# Nanobody design against an acyl carrier-related protein

The target was the peptide maturation system acyl carrier-related protein of *Ruminiclostridium cellobioparum*.

Target sequence: MKNILSRQSVNEKLSNIFINRFGLDLETVANEDFDRHLLGNVFRLAPRDLVYIYMDIEREFGVSIPDEAVTSGALATINGTIDLICSQLYKIEQDAV

Starting nanobody, numbered sequentially along its chain: EVQLVESGGGLVQAGGSLRLSCAASGSTSRFFYMRWYRQAPGKQRELVASIFSDGTTSYVDSVKGRFTISRDNAENTLYLQMNSLKPEDTAVYYCWDLRGVNGISIYWGQGTQVTVSS

Predicted structure:
């Protein structure tokens, strides 16, 4: 049974991804910035960085990111990314039964 | 702008081998995260193999030990070496490419048919 489904657990693992890739600890990010565009002037990530995040999410969480999530911009913000991961983990749990 | 073209499919007897290629055109950036998918008639498209930006690979259990994904960044080409082919491998094979050029974008090839006869 997959048993790490909490939003806080997702946040912690995602923070490790951001630390490893960019040196950015999400605990240092203001709550209102969790909805800021990662390519914008607060975070200043490059489009290539979103590809690294995509890869790390699938590897670390064992989820599949649907194409629609990419085209709808789910990976553009930290909150969007957390929501996506939580949604995909929930689907995996449902299918395991 | 980016176009992916698969080639190397065809008819082969069971136990045979094929090498699929996926060439990108209209882009100067190198591949980062690439996959092969396949879709058999009447079935859902399934992931076959992935190659990550650091060169590590992943495979679905049904092809492990038989298929090898690789890439040539200088030639902007993705490969799938398929050995010990089985009739169950019959499908249209698609390449998939995730790029961060102008935002994050997904590209699909149009597919190449692989038919394995017994």
């Amino acid at each position: 049974m997959k048993n790490i489904l909490s939003r806080q657990s997702v946040n912690e693992k995602l923070s490790n991804i951001f630390i490893n890739r960019f040196g950015l600890d999400l605990e240092t990010v203001a709550n209102e910035d969790f909805d800021r565009h990662l390519l914008g002037n607060v975070f200043r990530l490059a489009p290539r960085d979103l590809v690294y995040i995509y890869m790390d999410i699938e590897r670390e969480f064992g989820v599949s990111i649907p194409d629609e999530a990419v085209t709808s911009g789910a990976l553009a913000t930290i909150n969007g990314t957390i929501d996506l991961i939580c949604s995909q983990l929930y689907k995996i749990e449902q299918d395991a039964v | 702008e980016v176009q992916l073209v698969e080639s190397g499919g065809g008819l082969v007897q069971a136990g045979g081998s094929l090498r699929l290629s996926c060439a990108a055109s209209g882009s100067t950036s190198r591949f980062f995260y690439m996959r092969w998918y396949r879709q058999a008639p009447g079935k859902q498209r399934e992931l076959v193999a992935s190659i990550f930006s650091d060169g590590t690979t992943s495979y679905v259990d049904s092809v492990k030990g038989r298929f090898t994904i690789s890439r040539d960044n200088a030639e902007n080409t993705l490969y799938l070496q398929m050995n010990s082919l089985k009739p169950e491998d019959t499908a249209v094979y698609y390449c998939w490419d995730l790029r961060g050029v102008n935002g994050i974008s997904i590209y699909w090839g149009q597919g190449t048919q692989v038919t394995v006869s017994s």

All structures and effects on binding described here were computed, not measured.

## Trial 1

Changing the nanobody's phenylalanine 52 to serine and leucine 98 to asparagine was predicted to diminish binding sharply. Phe52 (CDR2) had rested against target Met55 and Arg59, and Leu98 (CDR3) against Val51 and Tyr54. The variant could not be placed reliably, perhaps because both changes removed hydrophobic surface. The starting sequence remained the working design.

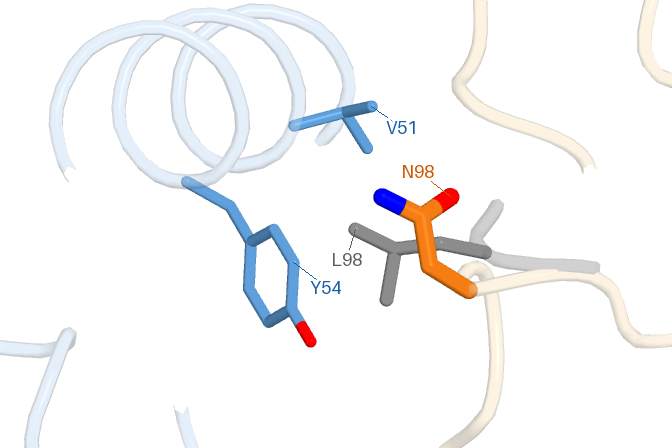
Leucine 98 to asparagine, overlaid on the earlier pose, with the old side chain gray, the new one orange and target Val51 and Tyr54 blue. Only one of the repeated predictions is pictured each time, with dashes for its possible hydrogen bonds; the text follows the consensus of the predictions, so the two can differ.

## Trial 2

With valine 101 to alanine and glycine 103 to tyrosine, both in CDR3, the nanobody was more likely to bind, by the model. Position 101 only grazed target Pro47 before and after. Gly103 had brushed Leu39 and Pro47, whereas Tyr103 packed against Leu50 and hydrogen-bonded to the Val70 backbone, a plausible but unisolated source of the gain. Both changes entered the working design.

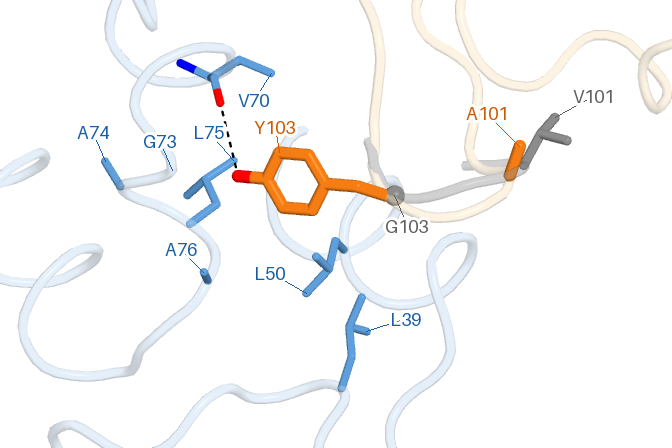
Glycine 103 to tyrosine and valine 101 to alanine, with target Leu39, Leu50, Val70 and Leu75.

## Trial 3

Isoleucine 104 to leucine, together with isoleucine 106 to leucine, was predicted to diminish binding greatly and was discarded. In CDR3, Ile104 had contacted target Leu50, Val70 and Leu75, and Ile106 had contacted Asp67 and Val70. No dependable pose emerged. Leucine matches isoleucine in size but branches farther from the backbone, so shape may have mattered at one or both sites.

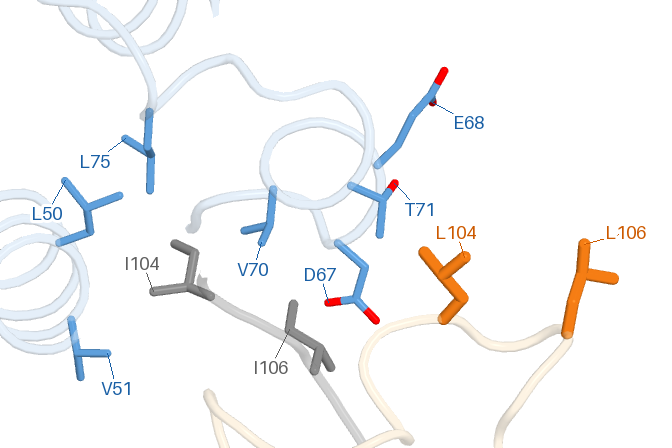
Isoleucines 104 and 106 to leucine, overlaid on the earlier pose, with target Leu50, Asp67, Val70 and Leu75.

## Trial 4

Isoleucine 106 to leucine alone left the nanobody far less likely to bind, by the model, and was rejected. The pose was again uncertain, so this change could account for the previous result. Isoleucine's branching may suit the fit against target Asp67 and Val70, or help keep the nanobody's strand extended.

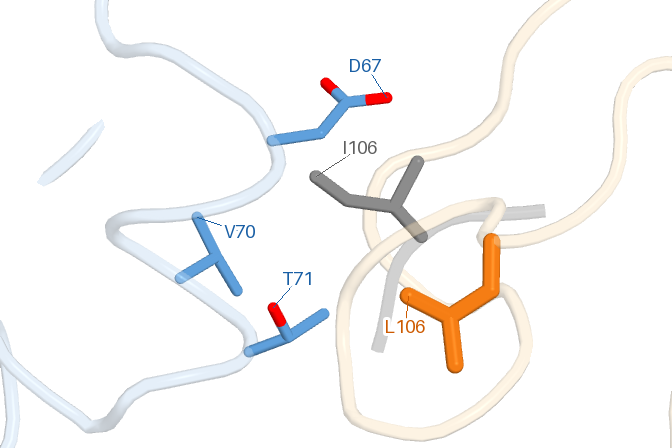
Isoleucine 106 to leucine, overlaid on the earlier pose, with target Asp67, Val70 and Thr71.

## Trial 5

Tyrosine 33 to asparagine, in CDR1, was predicted to diminish binding severely. Tyr33 had lain against target Tyr54 and Met55 and hydrogen-bonded to Glu58. The variant had no convincing placement, probably because a short amide could not replace the ring's broad packing face. Tyr33 stayed.

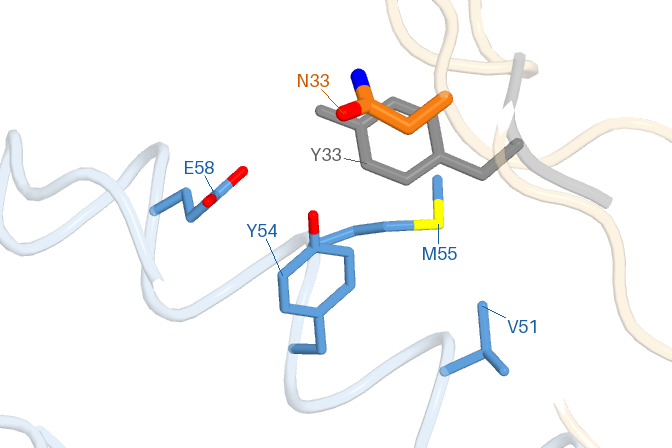
Tyrosine 33 to asparagine, with target Val51, Tyr54, Met55 and Glu58.

## Trial 6

Phenylalanine 52 to tryptophan with leucine 98 to lysine made binding much less likely, by the model, and neither was kept. Phe52 had covered target Met55, and Leu98 had met Val51 and Tyr54. No trustworthy pose remained. Extra bulk at 52 or a charge against nonpolar surface at 98 could have been responsible.

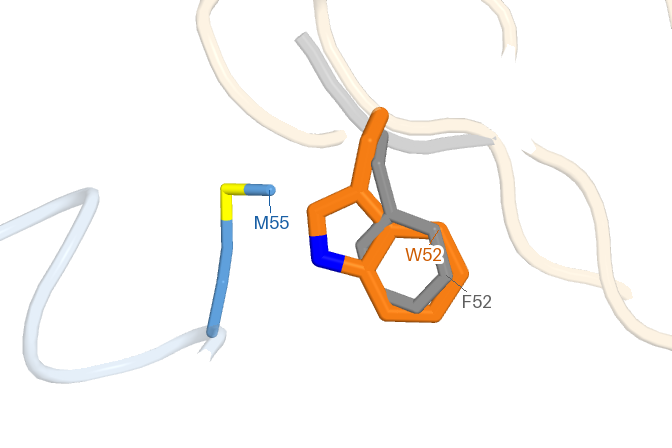
Phenylalanine 52 to tryptophan, overlaid on the earlier pose, with target Met55.

## Trial 7

Arginine 35 to glycine and serine 53 to valine were together predicted to diminish binding steeply, and were dropped. Arg35 (CDR1) had formed a salt bridge with target Glu58, while Ser53 (CDR2) only skimmed Tyr52 and Met55. The variant's placement was unresolved, with the missing charge pair the likelier cause.

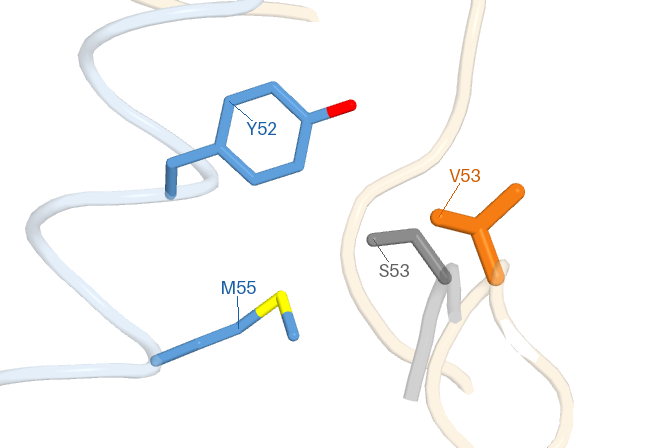
Serine 53 to valine, overlaid on the earlier pose, with target Tyr52 and Met55.

## Trial 8

A variant with phenylalanine 52 to glutamine and isoleucine 104 to valine was far less likely to bind, by the model, and was set aside. It lacked a reliable pose. Glutamine removed the ring that had faced target Met55, and valine shortened the side chain that had reached Leu50, Val70 and Leu75. Either could have loosened the packing.

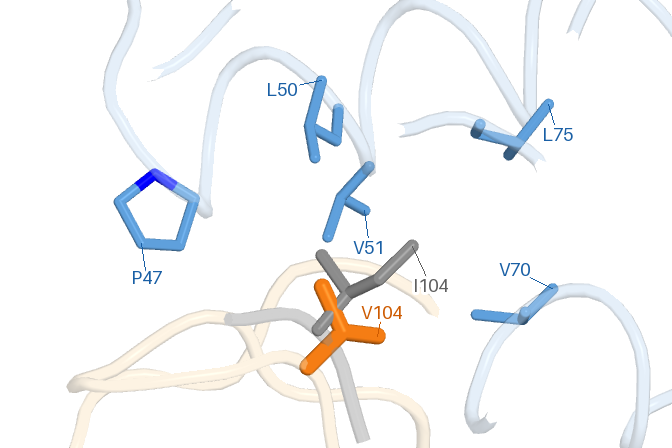
Isoleucine 104 to valine, with target Leu50, Val51, Val70 and Leu75.

## Trial 9

Phenylalanine 32 to tyrosine, with tyrosine 103 back to glycine, was predicted to diminish binding. In CDR1, Tyr32 kept Phe32's contact with target Arg48 but lost Val51. Gly103 gave up the Leu50 packing and the hydrogen bond to the Val70 backbone. This fitted a useful role for Tyr103 without proving it, and the working design stood.

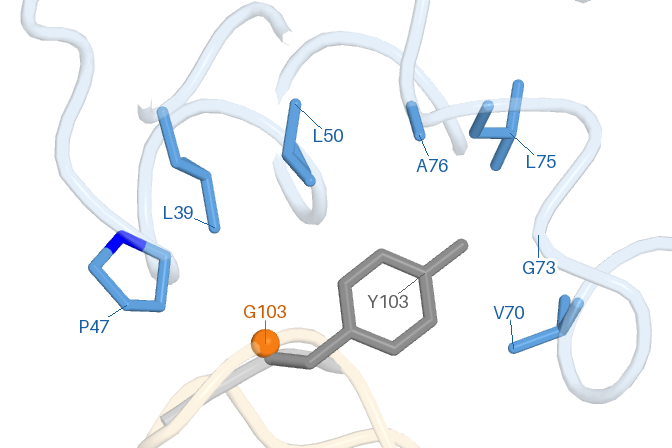
Tyrosine 103 to glycine, with target Leu39, Pro47, Leu50 and Val70.

## Trial 10

Changing isoleucine 104 to tryptophan and isoleucine 106 to lysine was predicted to diminish binding drastically. Both isoleucines had packed against target Val70, and the variant found no clear pose. Tryptophan may have been too large, and lysine, despite the nearby target Asp67, lacked isoleucine's compact shape. Neither was retained.

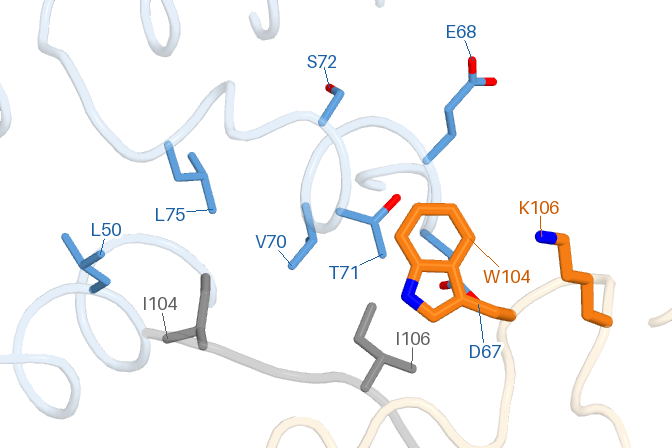
Isoleucine 104 to tryptophan and isoleucine 106 to lysine, overlaid on the earlier pose, with target Leu50, Asp67, Val70 and Leu75.

## Trial 11

Phenylalanine 32 to tryptophan plus leucine 98 to isoleucine made the nanobody less likely to bind, by the model, and was not adopted. Ile98 preserved Leu98's packing against target Val51 and Tyr54. Trp32 made no consistent contact where Phe32 had met Arg48 and Val51, suggesting that the larger ring fitted poorly.

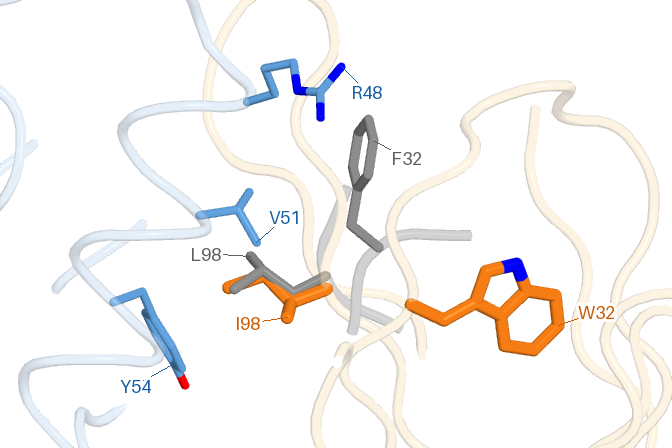
Leucine 98 to isoleucine and phenylalanine 32 to tryptophan, with target Arg48, Val51 and Tyr54.

## Trial 12

Arginine 35 to threonine with tyrosine 103 to proline was predicted to diminish binding heavily, and was discarded. The pose became uncertain. Threonine could not form a salt bridge with target Glu58, and proline lacked the ring that had met Leu50 and might also have distorted CDR3.

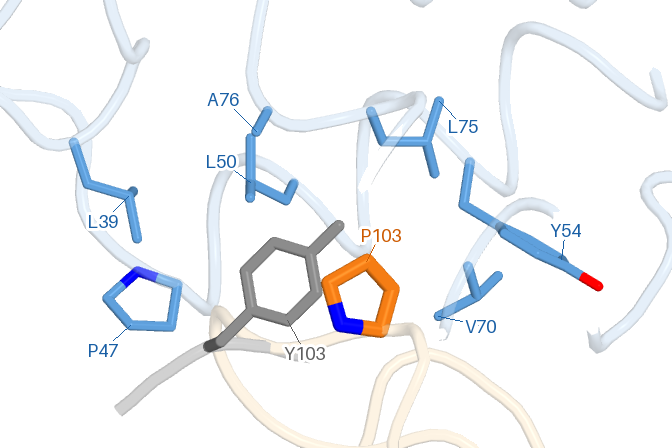
Tyrosine 103 to proline, overlaid on the earlier pose, with target Leu50, Val70 and Leu75.

## Trial 13

Serine 53 to aspartate and alanine 101 to aspartate left predicted binding about the same. Unlike the lightly engaged serine, Asp53 formed a salt bridge with target Arg21 and packed against Tyr52 and Met55. Position 101 still only grazed Pro47. The added contacts did not explain the neutral result, and the working design was unchanged.

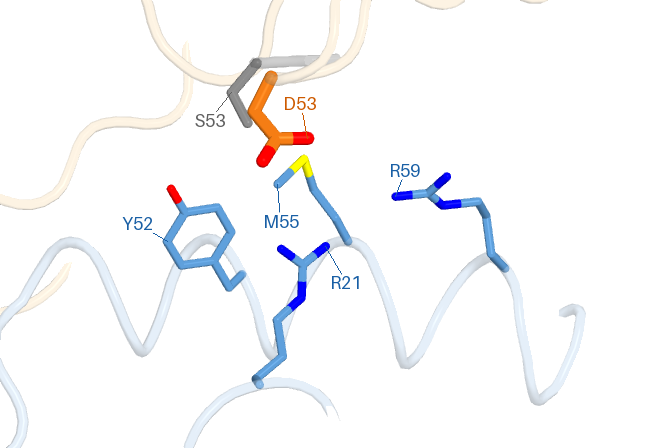
Serine 53 to aspartate, with target Arg21, Tyr52, Met55 and Arg59.

## Trial 14

Isoleucine 104 to leucine alone was predicted to boost binding greatly, and joined the working design. Leu104 kept the contacts with target Leu50, Val70 and Leu75 and added Val51. The nanobody's Tyr33 also reached Val51, and Tyr103 gained a hydrogen bond to the Leu75 backbone. Leucine's shape apparently suited this hydrophobic patch, a benefit masked in trial 3 by the change at 106.

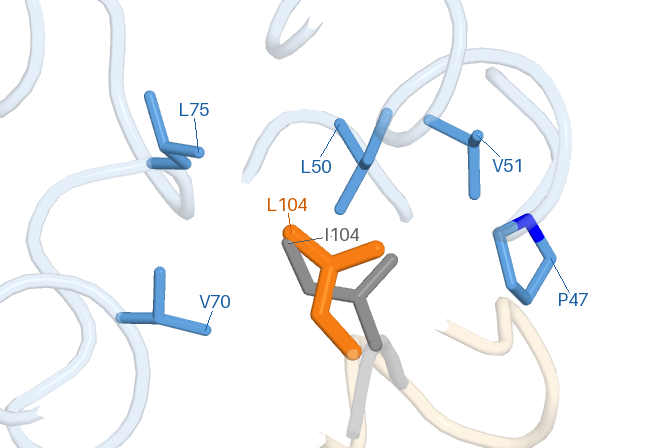
Isoleucine 104 to leucine, with target Leu50, Val51, Val70 and Leu75.

## Trial 15

Tyrosine 33 to phenylalanine and glycine 100 to alanine made binding more likely, by the model, and both were carried forward. Phe33 retained the packing against target Val51, Tyr54 and Met55, suggesting that the ring mattered more than the hydroxyl. In CDR3, Ala100 turned glycine's glancing contacts with Pro47 and Arg48 into packing. The nanobody's Arg35 gained a hydrogen bond to Tyr54, although Leu104 lost Val51 and Leu75. Neither change could be credited separately.

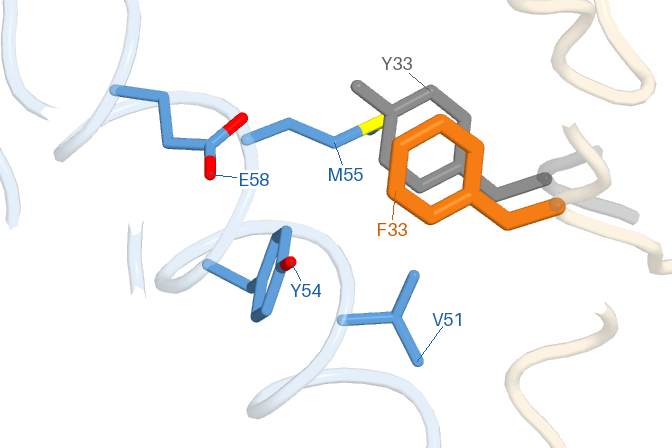
Tyrosine 33 to phenylalanine, with target Val51, Tyr54, Met55 and Glu58.

## Trial 16

Phenylalanine 31 to valine, in CDR1, was predicted to diminish binding and was rejected. Val31 met the same target residues, Arg48, Val51 and Tyr52, but presumably covered less surface. Among other shifts, the nanobody's Phe33 lost Val51, and Arg35 lost its hydrogen bond to Tyr54.

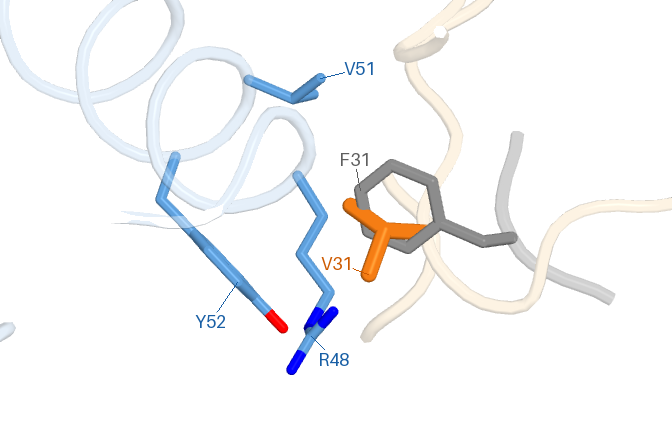
Phenylalanine 31 to valine, with target Arg48, Val51 and Tyr52.

## Trial 17

With alanine 100 to proline and tyrosine 103 to phenylalanine, the nanobody was much less likely to bind, by the model. Pro100 still contacted target Pro47 and Arg48. Phe103 packed against His37, Leu50, Gly73, Leu75 and Ala76 but lost the hydrogen bonds to the Val70 and Leu75 backbone. The nanobody's Phe31 also lost its packing, partly replaced by Phe32. The missing hydroxyl or a stiffer loop might have been responsible, and neither change was kept.

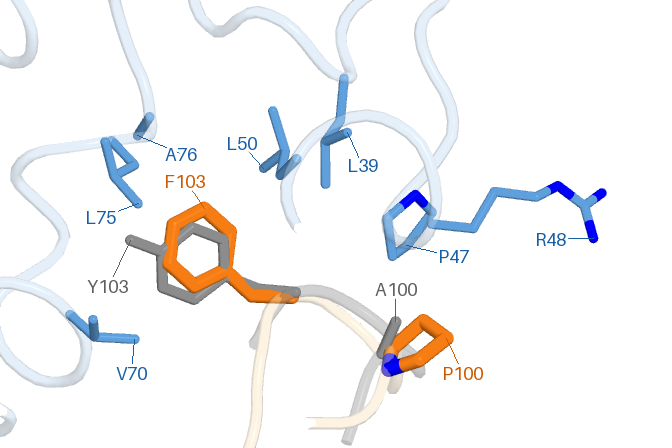
Tyrosine 103 to phenylalanine and alanine 100 to proline, with target Pro47, Arg48, Leu50, Val70 and Leu75.

## Final design and target preferences

The best design came from trial 15 and differed from the start by Phe33, Ala100, Ala101, Tyr103 and Leu104. It had a confidently modelled interface and was far more likely to bind, by the model.

Final sequence: EVQLVESGGGLVQAGGSLRLSCAASGSTSRFFFMRWYRQAPGKQRELVASIFSDGTTSYVDSVKGRFTISRDNAENTLYLQMNSLKPEDTAVYYCWDLRAANYLSIYWGQGTQVTVSS

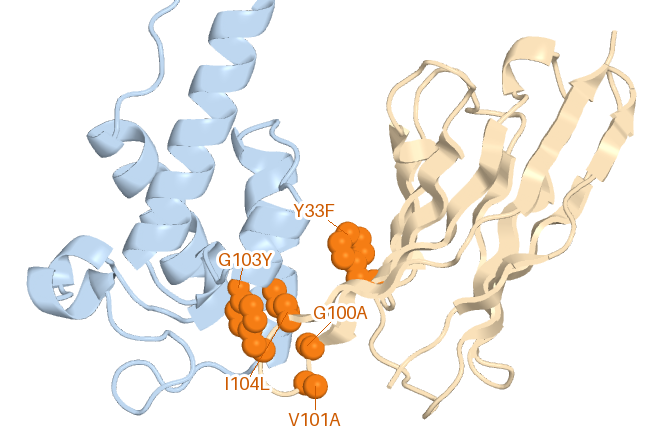
The final complex, with the target pale blue, the nanobody pale orange and side chains differing from the start as orange spheres.

The predictions favored hydrophobic cover of the target's helical surface from Pro47 to Met55, supplied by the nanobody's Phe31, Phe33, Phe52, Leu98 and small Ala100. Around target Leu50 and Val70, they favored leucine at 104, isoleucine at 106 and tyrosine at 103, with its hydrogen bonds to the target backbone. Polar anchors completed the interface, with Arg35 paired to target Glu58, and Trp96 and Trp108 hydrogen-bonded to Asp67.

The clearest changes to avoid were replacing the ring at 31 or 33 with a small side chain, and leucine at 106. Paired changes also argued, less directly, against polar residues at 52 or 98, larger rings at 32, 52 or 104, proline at 100 or 103, and losing Arg35 or the Tyr103 hydroxyl.